Engineer: The target is a two-component system response regulator from Methylotenera.

Target sequence: MACKLLIVDDNPEVCNLLKLTLAGDAYELKEVSNGVDALNAIKAWRPNIVLLDIMMPGEMNGFQVCKAVKNDPYLKHTYIALLTGKGQVKDIHQGADVGADTYLIKPFSPMVLKTLLARLTQDINFKLF

Starting nanobody, numbered sequentially like the target: QVQLQESGGGLVQAGGSLRLSCAASGRTFFLLWEAWFRQTPGKEREFVAAIDGIGNLELYADSVKGRLTISRGNAKNTVSLQMNVLKPDDTAVYYCAASFAINFDDATYWGQGTQVTVSS

Analyst: Nothing here is measured in a lab: every structure and outcome is a computed prediction.

Engineer: The first round changes the binder's D to V at position 105, in CDR3. What happens?

Analyst: It comes out behind the starting design in the prediction. D105 rests against the target's I105, and with valine the binder has no reliable placement. A nonpolar residue might seem to suit isoleucine, so that contact doesn't explain the loss. The start remains the running best.

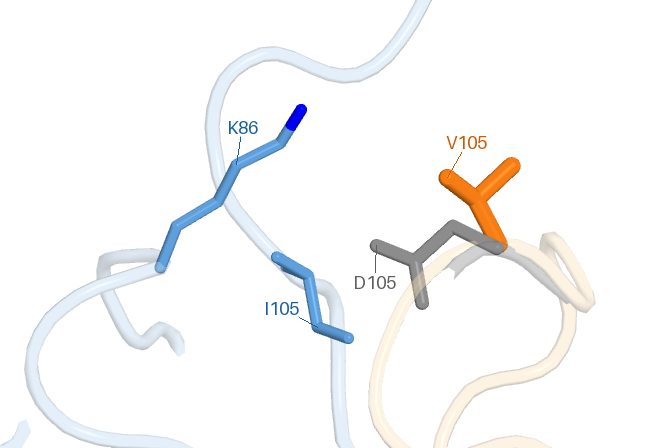
D to V at binder position 105, with the old side chain gray, the new one orange, and target residues K86 and I105 blue. Throughout, dashed lines are the polar contacts of just the one model drawn; the text follows the consensus of the predictions, so the two can differ.

Engineer: What about L to F at position 32, with Y to N at position 109?

Analyst: The pair scores below the running best and is dropped. L32 in CDR1 lies against the target's T102 and Y103, while Y109 in CDR3 only grazes its H93. The variant's pose is uncertain, and neither change can be singled out.

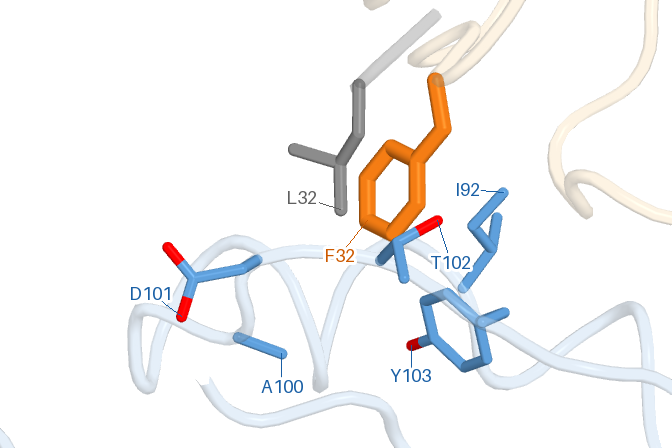
L to F at binder position 32, near target T102 and Y103.

Engineer: And F to T at position 30, with F to H at position 100?

Analyst: The modelled interaction gets weaker, so both phenylalanines stay. F30 in CDR1 touches the target's H93, and F100 in CDR3 covers its V89, I92, H93, Y103 and I105. No dependable pose remains, perhaps because smaller, more polar side chains suit this largely nonpolar patch poorly.

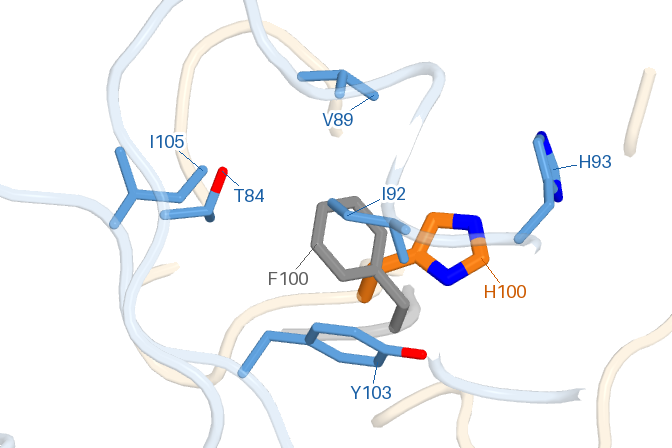
F to H at binder position 100, among target V89, I92, H93, Y103 and I105.

Engineer: Next is G to R at position 55, with A to L at position 107.

Analyst: This comes out ahead in the prediction and becomes the running best. G55 in CDR2 has no lasting contact. Arginine forms a salt bridge with the target's D101, hydrogen-bonds to its H77 backbone and lies against its Y79, despite the positive K70 nearby. The binder's I54 also gains contact with D101. In CDR3, A107 only brushes the target's V89, H93 and I105, whereas leucine settles against V89. Either change could contribute.

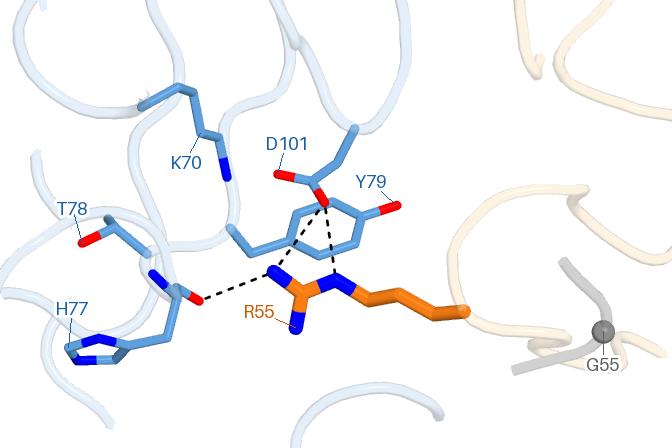
G to R at binder position 55, with target K70, H77, Y79 and D101.

Engineer: How does A to S at position 101 fare?

Analyst: It scores about level with the running best, so alanine stays. Both residues sit in CDR3 against the target's Y103 and I105, and the added hydroxyl shows no new bond.

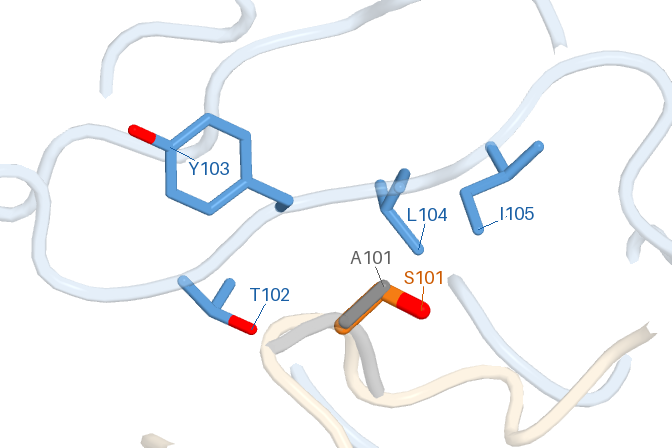
A to S at binder position 101, beside target Y103 and I105.

Engineer: Now L to N at position 32, with E to K at position 58.

Analyst: The modelled interaction gets stronger, and both carry forward. Asparagine gives up leucine's contact with the target's Y103. In CDR2, the backbone hydrogen bond at position 58 moves from the target's R119 to its D123. The binder's F30, F47 and N56 gain contacts with I92, R119 and N125 respectively, while its W33, F100 and N103 lose some packing. Lysine may suit the acidic D123 better, but no salt bridge appears, and the two changes can't be separated.

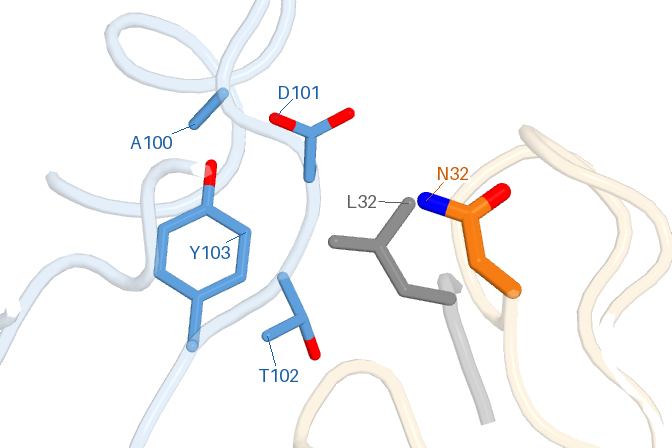
L to N at binder position 32, near target T102 and Y103.

Engineer: What of F to V at position 100, with D to Y at position 105?

Analyst: They fall far behind in the prediction and are discarded. F100 touches the target's I92, Y103 and I105, and D105 also touches I105. The variant has no settled pose. Valine may be too short to span that patch, though replacing D105 could matter too, as in the first round.

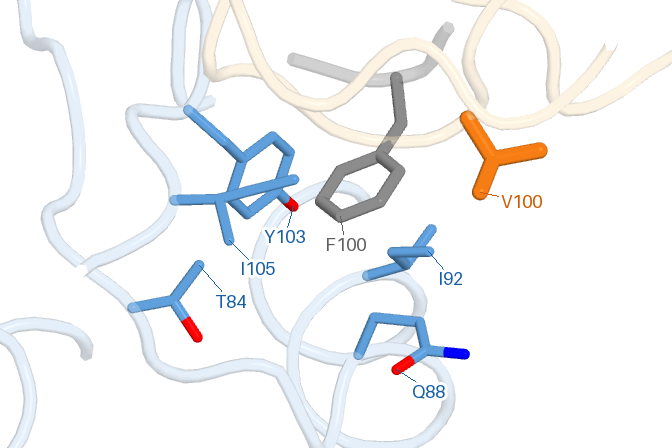
F to V at binder position 100, with target I92, Y103 and I105.

Engineer: And L to I at position 57, alone?

Analyst: It scores above the running best and takes its place. Both side chains nestle among the target's Y79, L120, D123, N125 and F126, but the binder's Y60 gains a backbone hydrogen bond to the target's R119. Isoleucine branches closer to the backbone, which may subtly reposition CDR2 while preserving the nonpolar contact.

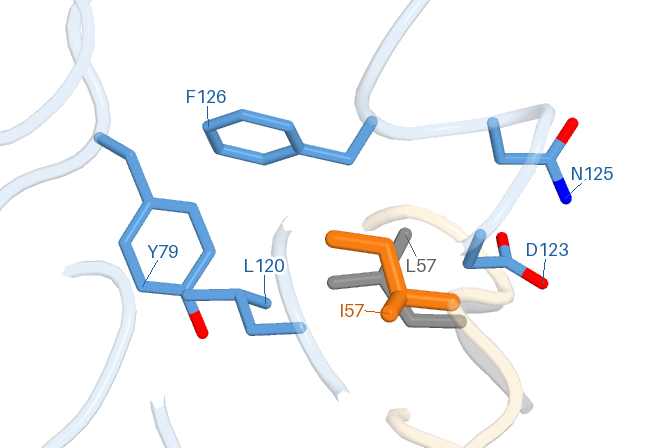
L to I at binder position 57, among target Y79, L120, D123, N125 and F126.

Engineer: What does A to S at position 101 do in this design?

Analyst: Here the modelled interaction gets much weaker, and alanine stays. Serine still touches the target's Y103 and I105, so the local contacts don't explain it. Farther away, the binder's I57 and K58 gain contacts with the target's R119, while F47 loses R119, N56 loses its bond to N125, and I57 loses D123. A change that is neutral in one design can be costly in a close relative.

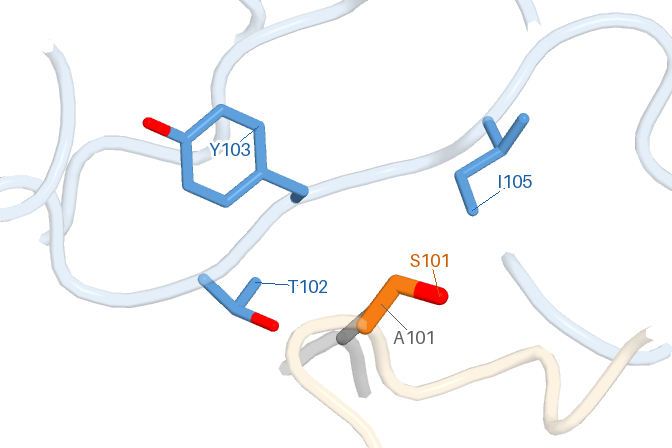
A to S at binder position 101, with target T102, Y103 and I105.

Engineer: Next, N to G at position 56, with N to D at position 103.

Analyst: That lands far below the running best and isn't kept. N56 in CDR2 makes a backbone hydrogen bond to the target's N125. N103 in CDR3 touches the target's L104 and hydrogen-bonds to its I105 backbone. The variant can't be placed reliably. Glycine may loosen the loop, or aspartate may bring charge to an unsuitable spot.

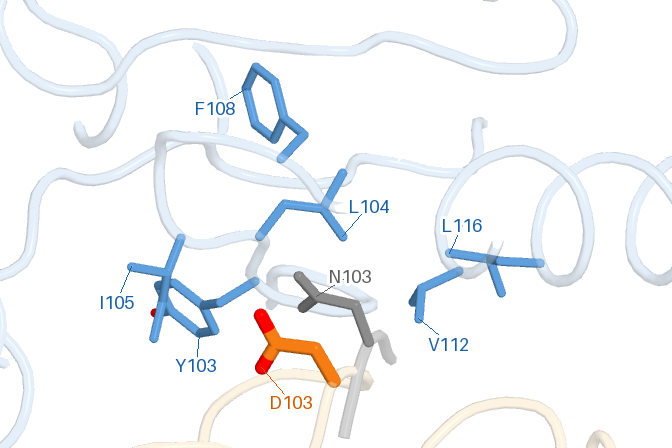
N to D at binder position 103, near target L104, I105 and F108.

Engineer: And N to E at position 103 by itself?

Analyst: It comes out far behind in the prediction, with an uncertain pose, so asparagine stays. Its amide can donate a hydrogen bond to the target's backbone, which a carboxylate cannot. That, or a charge beside the target's nonpolar L104 and I105, could explain both acidic variants.

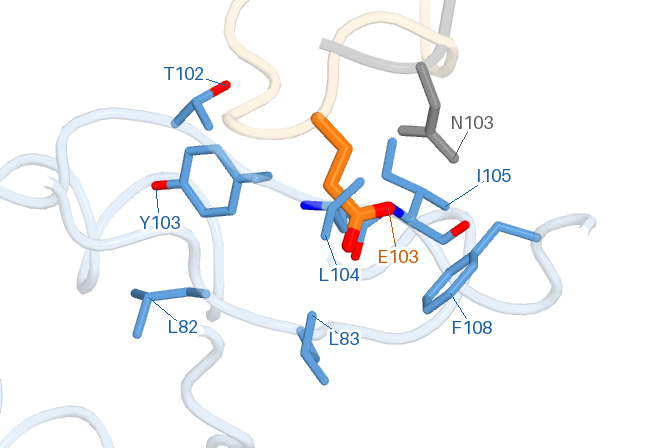
N to E at binder position 103, near target L104, I105 and F108.

Engineer: What about D to H at position 52, with F to P at position 100?

Analyst: The modelled interaction weakens greatly, and neither is kept. D52 in CDR2 hardly reaches the target's Y79, while histidine hydrogen-bonds to its D101 backbone. Proline retains contact with the target's I92 and Y103 and shows backbone bonds to T102 and Y103. The binder's F29 and N32 gain contacts, but I54 loses the target's D101, K65 loses Q122, and I102 loses packing with T102. The new bonds may not repay these losses and the missing aromatic ring.

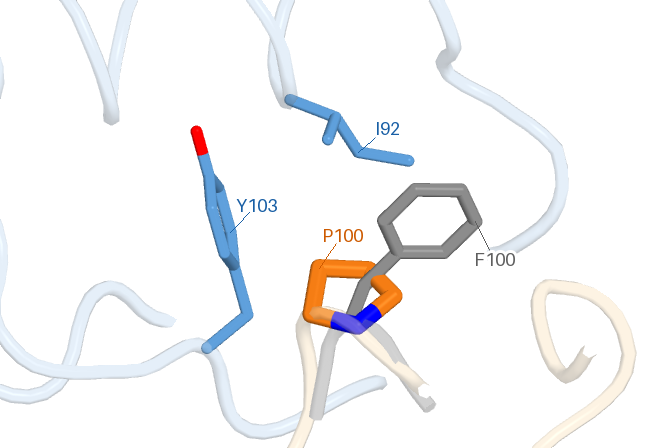
F to P at binder position 100, against target I92 and Y103.

Engineer: How about F to W at position 100?

Analyst: It scores below the running best, so phenylalanine stays. Tryptophan keeps the target's I92 and Y103 and adds T84 and I105, while the binder's F29 reaches the target's H93. The contacts don't explain the decline, though the larger ring may fit less comfortably.

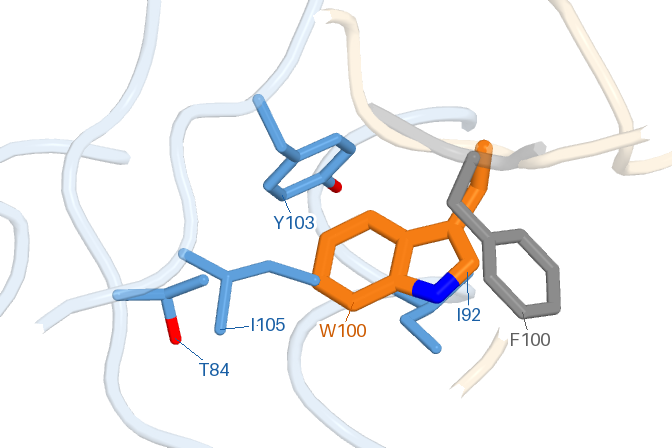
F to W at binder position 100, among target T84, I92, Y103 and I105.

Engineer: Now W to Y at position 33, with F to P at position 100.

Analyst: The prediction puts this far behind, and it is set aside. W33 in CDR1 hydrogen-bonds to the target's T102, and F100 covers its I92 and Y103. No trustworthy pose emerges. Tyrosine places its hydrogen-bond donor differently and proline lacks the aromatic face, so either could be responsible.

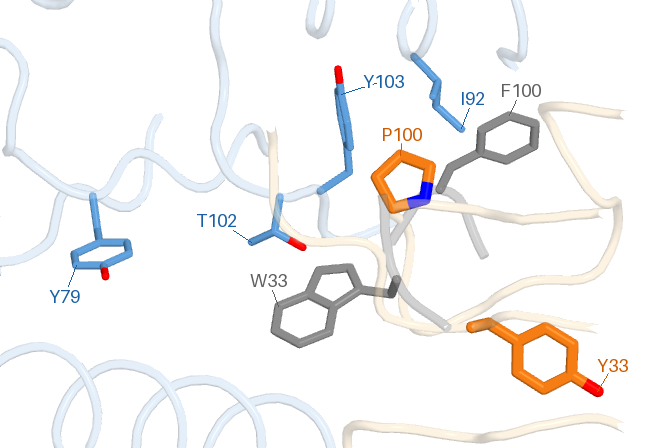
W to Y at binder position 33 and F to P at position 100, with target I92, T102 and Y103.

Engineer: And F to P at position 100, with A to S at position 101?

Analyst: These score far below the running best, which stands. The original pair covers the target's I92, Y103 and I105, whereas the variant's placement is unresolved. Serine alone already fares badly here, so proline's share is unknown.

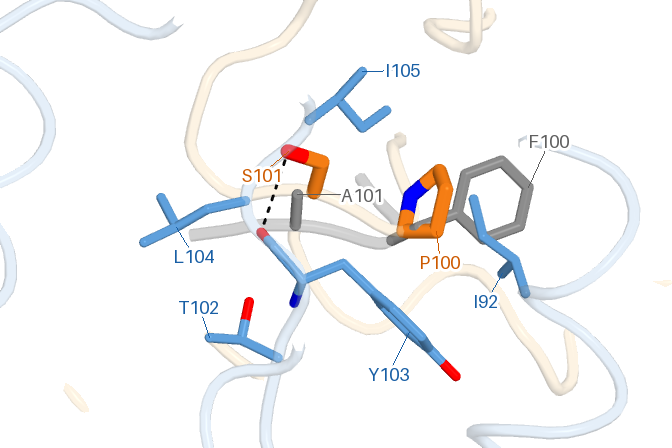
F to P at binder position 100 and A to S at position 101, with target I92, Y103 and I105.

Engineer: Which design is best overall?

Analyst: The one from round eight, carrying N32, R55, I57, K58 and L107. It comes out far ahead of the start in the prediction, with moderate confidence in its interface.

Its sequence is: QVQLQESGGGLVQAGGSLRLSCAASGRTFFLNWEAWFRQTPGKEREFVAAIDGIRNIKLYADSVKGRLTISRGNAKNTVSLQMNVLKPDDTAVYYCAASFAINFDDLTYWGQGTQVTVSS

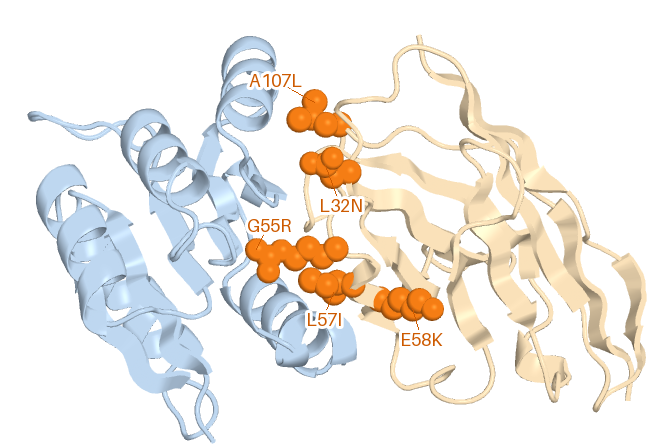
The final complex, with the target pale blue, the binder pale orange, and side chains that differ from the start as orange spheres.

Engineer: What does this target want from a binder?

Analyst: The predictions favor a CDR3 running along the target's strand from T102 to I105. That means phenylalanine at binder position 100 against I92 and Y103, a small nonpolar A101, I102 pairing backbone to backbone with Y103, and a neutral amide at 103. The binder's F30 and W33 support this from CDR1, and its D106 forms a salt bridge with the target's K86.

In CDR2, they favor isoleucine at 57 against the target's Y79, L120 and F126. Arginine at 55, reaching the target's D101, and lysine at 58 also belong to the favored design, as do N32 and L107, though each arrives in a pair.

They disfavor acidic residues at binder position 103, valine at 105 and, in the final design, serine at 101. Every variant replacing F100 falls behind, though only tryptophan isolates that position, and it loses despite touching more of the target.